The target is a nucleotidyltransferase from Aquificales, or possibly one domain of it: MKKDIIDKKFQFFLQEVEKHFYILDKDLNDIKPFYPLSEREIKKFVNDENYLKILDQIAYRYIKLQDTLGKIIRTFLLKEGELIEHLTMIDVIHKAEKIGIFIDEEFWFEMRNLRNSITHEYPYMYGEVAEAINTLFSYMGKIKEIIDSIKERA

The starting design is a 65-residue minibinder: STVEKFKKIFLGYKPKASPKVQKLLAKVLAQALIDLENEEDTGQSAKEVQQQMIYDFKKVVRENQ

Predicted structure:
Amino acid sequence: MKKDIIDKKFQFFLQEVEKHFYILDKDLNDIKPFYPLSEREIKKFVNDENYLKILDQIAYRYIKLQDTLGKIIRTFLLKEGELIEHLTMIDVIHKAEKIGIFIDEEFWFEMRNLRNSITHEYPYMYGEVAEAINTLFSYMGKIKEIIDSIKERA
Amino acid sequence: STVEKFKKIFLGYKPKASPKVQKLLAKVLAQALIDLENEEDTGQSAKEVQQQMIYDFKKVVRENQ
């Protein structure tokens, strides 16, 4: 892939990851007064059209954030001249960590587990969704650090 | 097959675990088989699903000792 194409992809994914983080952070702030959430709050939220929209957007933006984070990390390594075509995401994470990106494999695995929990259907999984969102609140600081570490090294 | 490989890995953890932990390990296996079948939705290769499953097995064991 030509260097100018790689640079354009990197800038695109950087814009996208920051957009997803910003929107997700805003959605979480809208429900922050209820933190830490319980099953009770989720039951109320799904029966209120305004909060249901917020819950759906949180799940969507988190999925997009994680997807875009993986893509920008791969694209950053390509910018640095790394050969990554045959690597799993965990191998990519190990390489990124060595060059100063503030991500590790444990956090990536936990982000994948959170993705599964946050997409559970609401009617019978209220407690699990509440705990997934509570966990997401606790992850936002580290996700910001990962993004900032990519920006500092670009 | 990849399914049989995942089951073989699971059986490496099962005999050492209490009944409660065996149930948690079985949930991890079930999720991994779902992820394997839904590759288009997850974006994970079979190798990546295996890596996640092994991480989750180790976590279940660690947190229940």

The site is mostly helical. One stretch of the target presents E106, F109, E110, R112, N113 and N116, mixing charged and polar side chains with an aromatic ring. Nearby are T88, in a loop, and M89, I90 and R74. The binder meets this surface mainly with its third helix, from K47 to K59, joined by Q31 and T42 in its second helix and Q44 in the connecting loop.

Every structure and outcome here is computed, and none is measured. Each step mutates the best design so far and is compared with it.

## Step 1: Q31V, D35L, T42W and D56Y

Together, Q31V, D35L, T42W and D56Y sharply reduce predicted binding. In the starting design, Q31 rests against the target's N116 and D35 grazes it. T42 hydrogen bonds through backbone to the target's R112, and D56 hydrogen bonds to N113.

The variant cannot be placed reliably on the target. Putting hydrophobic side chains, some of them bulky, against such polar partners is a plausible cause, but no single mutation can be blamed.

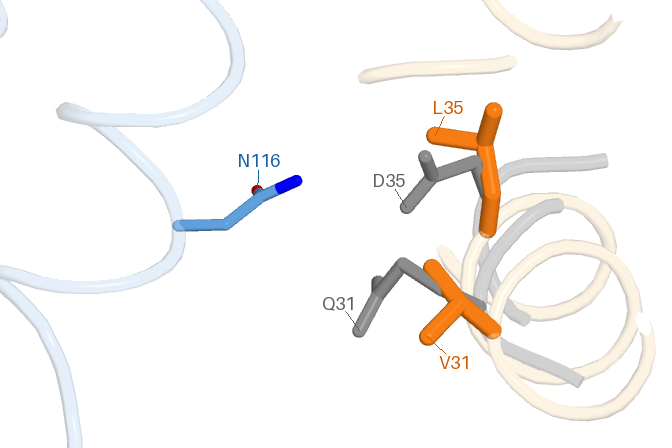
Q31V and D35L near the target's N116, with the variant laid onto the earlier pose, old side chains in gray, new ones in orange and target residues in blue. In every panel, a dashed line is a polar contact in that particular model; the description keeps to bonds found in a majority of the models.

## Step 2: Y55D

The Y55D variant is predicted to be a much weaker binder than the starting design. Y55, in the third helix, lies against the target's E106, F109 and E110 and hydrogen bonds to E110.

With aspartate there, no convincing complex emerges. The mutation removes a broad ring and brings a negative charge toward two glutamates, so lost packing and repulsion probably both contribute.

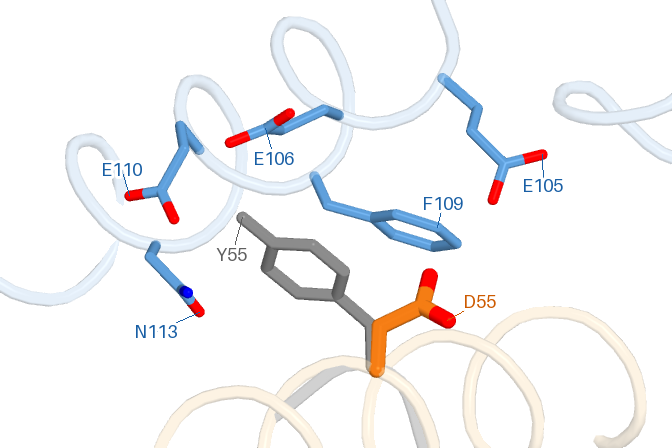
Y55D laid onto the earlier pose, near the target's E106, F109 and E110.

## Step 3: E48D

With E48D, the design is likely a better binder than the starting one. E48, early in the third helix, forms a salt bridge with the target's R74, touches T88 and hydrogen bonds to the backbone of M89. Aspartate, one carbon shorter, keeps only the bond to M89.

The contacts do not explain the gain, though a shorter side chain may give up less flexibility to make the same bond. E48D is carried forward.

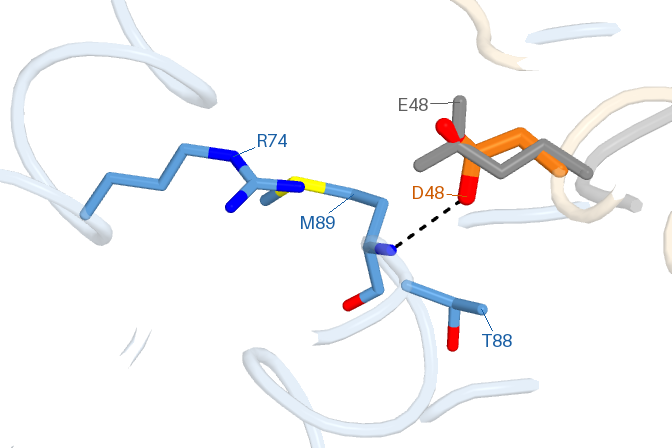
E48D beside the target's R74, T88 and M89.

## Step 4: Y55F

The Y55F variant is predicted to show weaker binding than the best design so far. Phenylalanine still lies against the target's E106, F109 and E110, but without tyrosine's hydroxyl it loses the hydrogen bond to E110.

This small change suggests that the hydroxyl matters in its own right, as a donor suited to the target's carboxylate. Y55 stays.

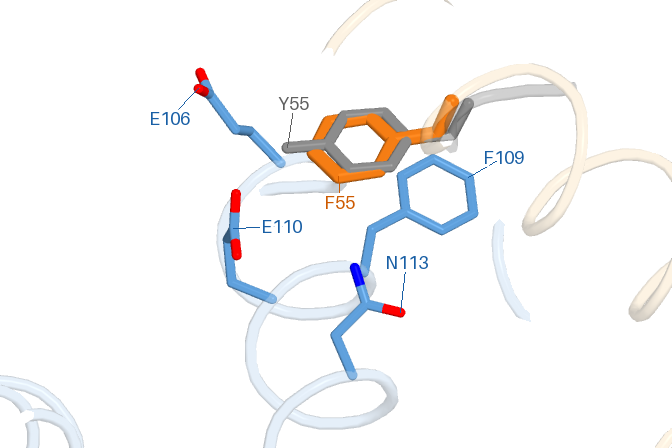
Y55F with the target's E106, F109, E110 and N113.

## Step 5: Q31L

In this binder, Q31L reduces predicted binding. Q31, in the second helix, sits against the target's N116, whereas leucine makes no lasting contact with the target.

Glutamine's longer reach and polar tip may suit a neighboring asparagine better than a branched hydrocarbon does. The design keeps Q31.

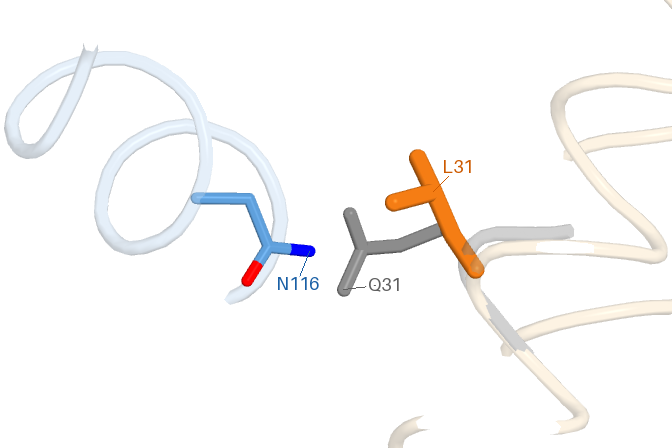
Q31L near the target's N116.

## Step 6: D35Q, D48Y, Y55K and K59H

The variant with D35Q, D48Y, Y55K and K59H is predicted to be a far weaker binder than the best design so far. Beforehand, D35 only brushes the target's N116, but D48 bonds to the M89 backbone, Y55 covers the patch around F109, and K59 forms a salt bridge with E110.

The variant has no dependable position on the target. Lysine might look like a good partner for the target's glutamates, but it comes at the cost of the Y55 ring, and other contacts along the helix are disturbed at the same time. The effects cannot be separated, and all four mutations are dropped.

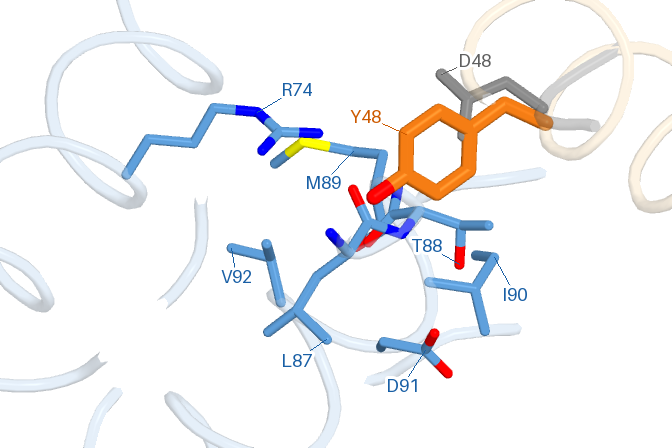
D48Y laid onto the earlier pose, near target residues including R74, T88, M89 and I90.

## Step 7: Y55H

Y55H likely makes a much poorer binder than the best design so far. Histidine still touches the target's E106 and F109, and it forms a new hydrogen bond to E106. However, it loses both the packing and the hydrogen bond that tyrosine has with E110.

Phenylalanine, which keeps the packing, does less harm. The position seems to need a ring large enough to span the patch, ideally with a donor that reaches E110, so Y55 remains.

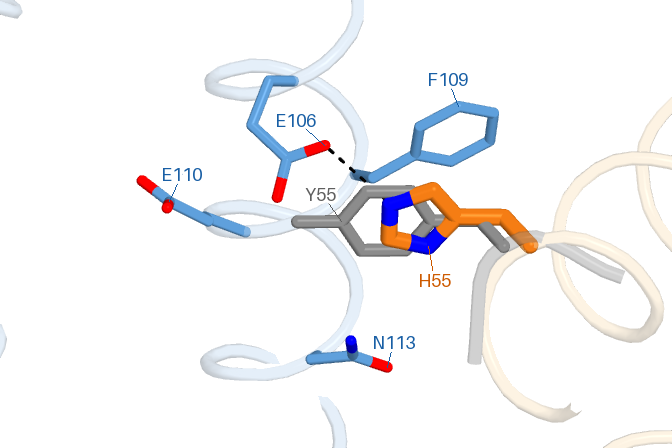
Y55H with the target's E106, F109, E110 and N113.

## Step 8: K8S

The K8S variant is expected to bind about as well as the best design so far. Position 8 is in the binder's first helix, and neither lysine nor serine engages the target, which fits the lack of an effect. The mutation is not kept.

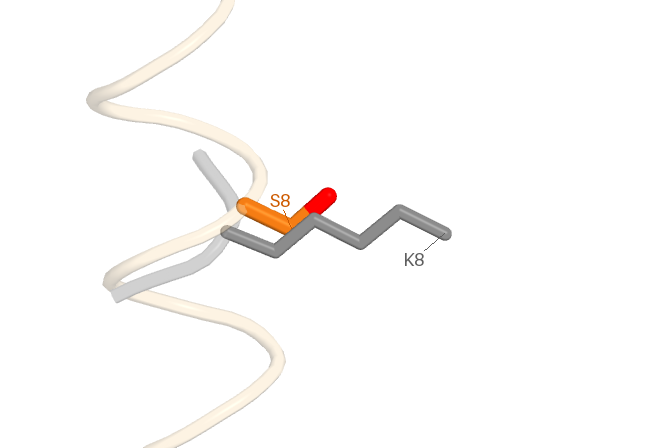
K8S, with no target residue close enough to draw.

## Step 9: D56P

D56P greatly reduces predicted binding. D56 sits in the third helix, next to Y55, and hydrogen bonds to the target's N113. With proline, the modelled complex becomes unreliable.

Proline cannot make that side-chain bond, and it lacks the backbone NH that a helix relies on. It may therefore distort the helix carrying most of the interface, and it is discarded.

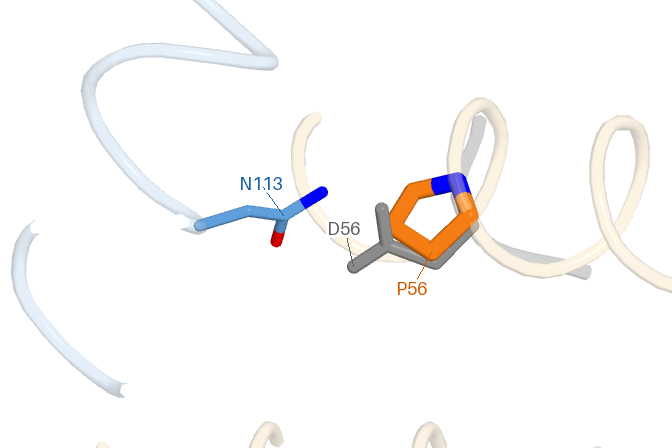
D56P laid onto the earlier pose, beside the target's N113.

## Step 10: D56N

The D56N variant is predicted to be a stronger binder than the best design so far. Asparagine is nearly the same size as aspartate and keeps the hydrogen bond to the target's N113, so the contacts alone do not account for the difference.

One possibility is that a neutral amide sits more comfortably than a negative charge near the target's E110. An amide can also both donate and accept hydrogen bonds. D56N joins E48D in the design.

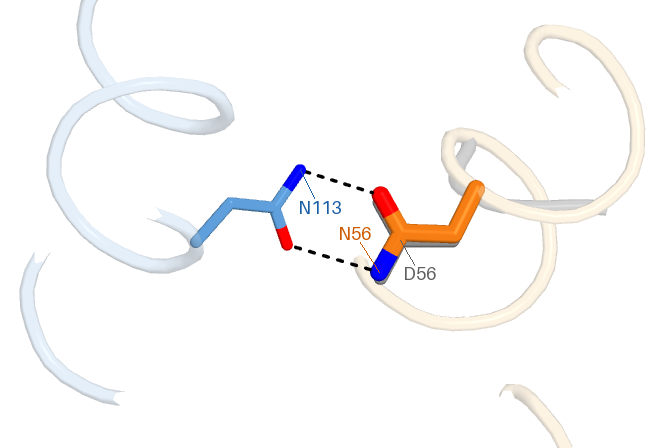
D56N beside the target's N113.

## Step 11: M53F

With M53F, binding is likely on par with the best design so far. Although position 53 belongs to the third helix, neither methionine nor phenylalanine holds a contact with the target. The added ring apparently finds nothing there to grip, and M53 stays.

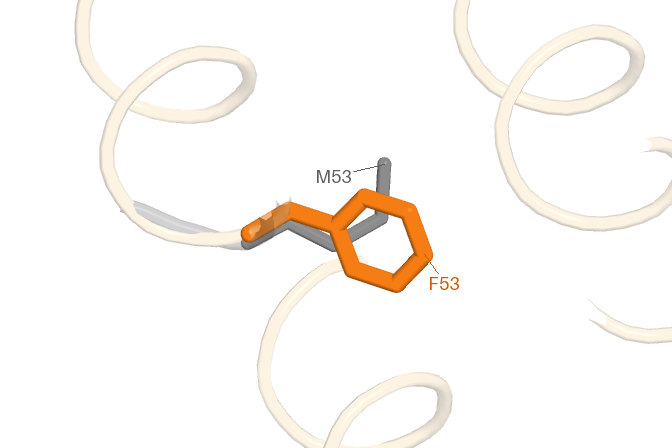
M53F, with no target residue near enough to show.

## Step 12: A46P

The A46P variant is expected to bind much like the best design so far. Neither side chain makes a persistent contact with the target.

Position 46 lies at the start of the third helix, where backbone NH groups have no helical partner yet. That probably explains why proline is tolerated here and not at position 56. The mutation is not carried forward.

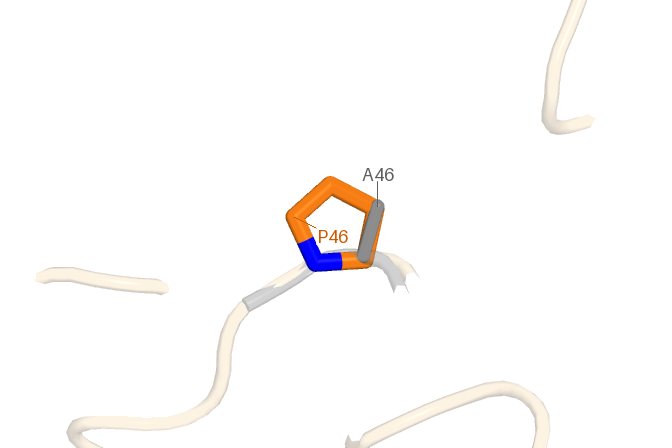
A46P, with no target residue within drawing range.

## Step 13: E4A

In this binder, E4A leaves predicted binding essentially unchanged. The position is near the beginning of the first helix and is outside the interface with either residue. Its charge appears to matter little to the target, and E4 is retained.

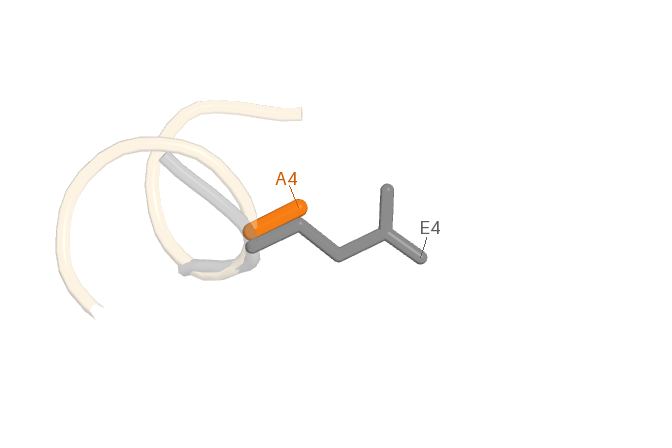
E4A, with no target residue close enough to appear.

## Step 14: I34K

The I34K variant is modelled as roughly equivalent to the best design so far. Swapping a hydrophobic side chain for a charged one is a big chemical change, but this second-helix position has no stable contact with the target before or after. The design keeps I34.

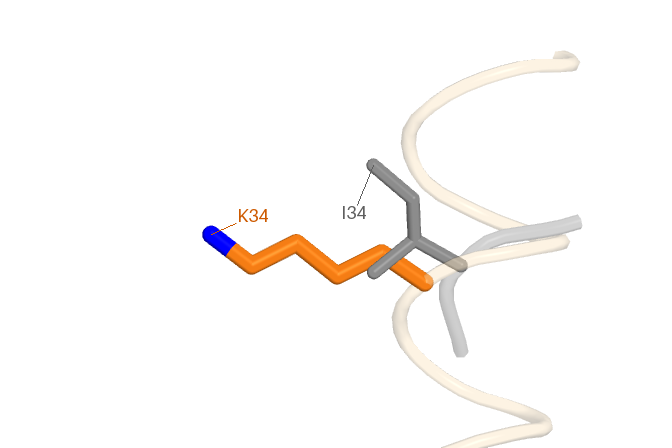
I34K, with no target residue near enough to draw.

## Step 15: Q52D

Q52D likely gives a far poorer binder than the best design so far. Q52 is central to the third helix's contact face. It lies against the target's F109 and R112 and hydrogen bonds to both the F109 backbone and N113.

The aspartate variant finds no trustworthy fit. Aspartate is shorter and cannot donate a hydrogen bond to a backbone carbonyl, so it probably cannot reproduce this network, even with the positive R112 nearby. Q52 stays.

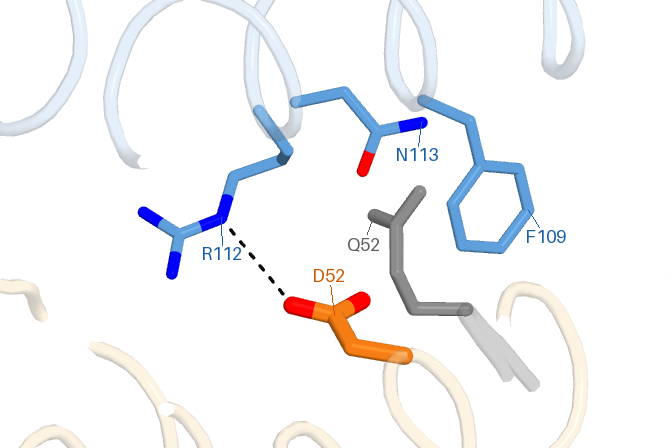
Q52D with the target's F109, R112 and N113.

## Step 16: Q50E

The Q50E variant is expected to bind on par with the best design so far. This mutation also puts an acid in place of a third-helix glutamine, but position 50 does not engage the target in either form. The contrast with Q52D suggests how much depends on where a side chain points. Q50E is not kept.

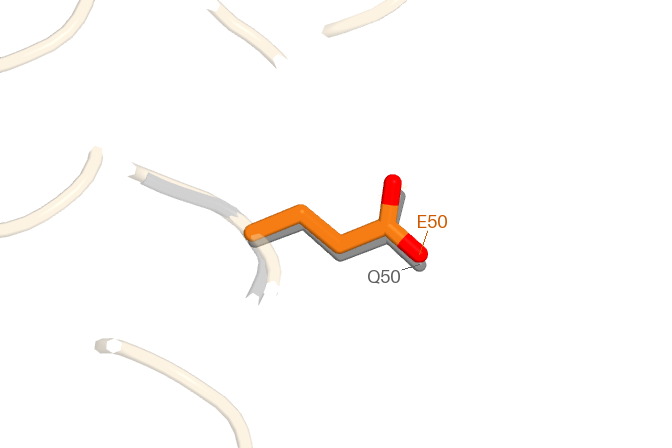
Q50E, with no target residue close enough to show.

## Step 17: K59P

K59P sharply lowers predicted binding. K59, one turn beyond Y55 and N56, forms a salt bridge with the target's E110, and the proline variant cannot be positioned with any certainty.

The mutation removes the positive charge and probably disrupts the helix as well, so it does not reveal what the salt bridge alone is worth. K59 remains.

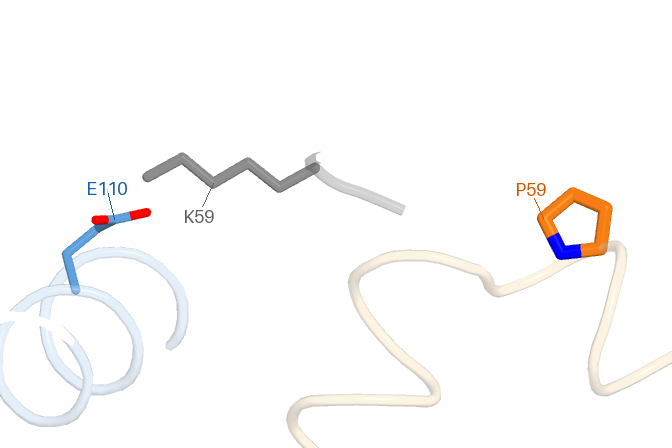
K59P laid onto the earlier pose, near the target's E110.

## Step 18: K14Y, P19K, Q44E and K47E

The variant combining K14Y, P19K, Q44E and K47E is predicted to be a stronger binder than the best design so far. Positions 14 and 19, in the first and second helices, stay out of the interface. At position 47, glutamate rests against the target's T88 as lysine did.

In the loop, E44 still lies along the target's R112, but a salt bridge replaces the hydrogen bond made by Q44. The binder's unmutated D35 also gains a salt bridge with R112. Better charge pairing around this arginine is a reasonable explanation, though no mutation is tested alone. All four are carried forward.

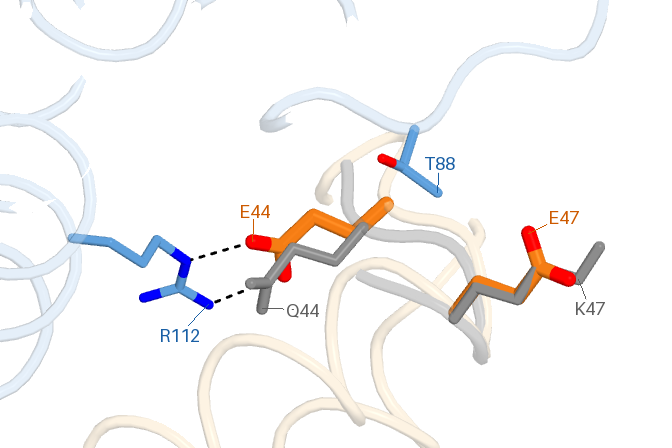
Q44E and K47E with the target's R112 and T88.

## Step 19: Q31L

Tried on the updated design, Q31L likely makes a much poorer binder than the best design so far. Glutamine sits against the target's N116, while leucine only skims it. A new salt bridge appears between the binder's K27 and the target's E128, but evidently does not compensate.

The weakened contact hardly explains so large a drop. Still, the predictions prefer glutamine to leucine in both backgrounds, and Q31 stays.

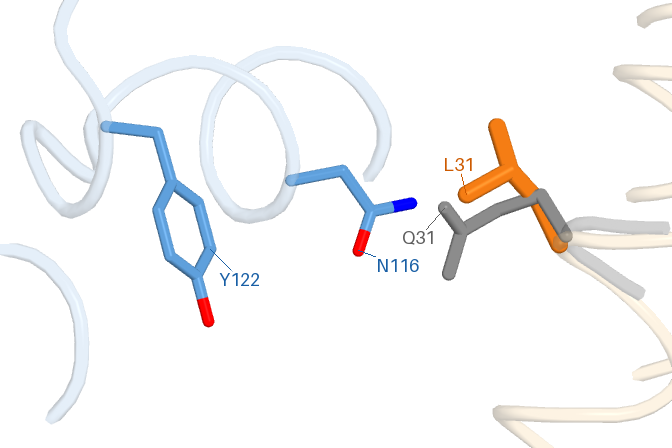
Q31L near the target's N116 and Y122.

## The final design

The best design overall comes from step 18 and carries K14Y, P19K, Q44E, K47E, E48D and D56N. It is predicted to bind far better than the start, with a confidently modelled interface.

Its sequence is: STVEKFKKIFLGYYPKASKKVQKLLAKVLAQALIDLENEEDTGESAEDVQQQMIYNFKKVVRENQ

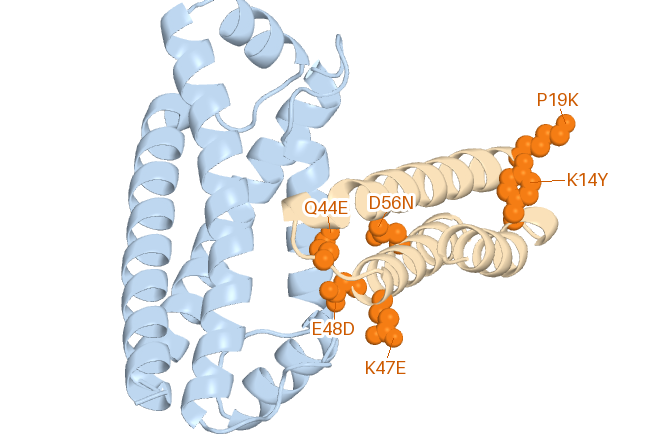
The final complex, with the target in pale blue, the binder in pale orange and side chains that differ from the start as orange spheres.

## What this target wants

The predictions favor an unbroken third helix with well-matched polar side chains. At binder position 55 they favor tyrosine, whose ring spans the target's E106, F109 and E110 and whose hydroxyl bonds to E110. At 52 they favor glutamine, which reaches the F109 backbone and N113. Asparagine is preferred to aspartate at 56, opposite N113, and aspartate to glutamate at 48, opposite the M89 backbone.

Around these, the best model keeps Q31 against the target's N116 and K59 paired with E110. The acidic D35 and E44 meet R112, and E47 touches T88, though their individual contributions are unknown. Q51 contacts the target's T88, I90 and F109 but is never varied.

The predictions argue against proline at binder positions 56 and 59, aspartate at 52 or 55, a smaller or hydroxyl-free ring at 55, and leucine at 31. The single mutations tried outside the interface make little computed difference.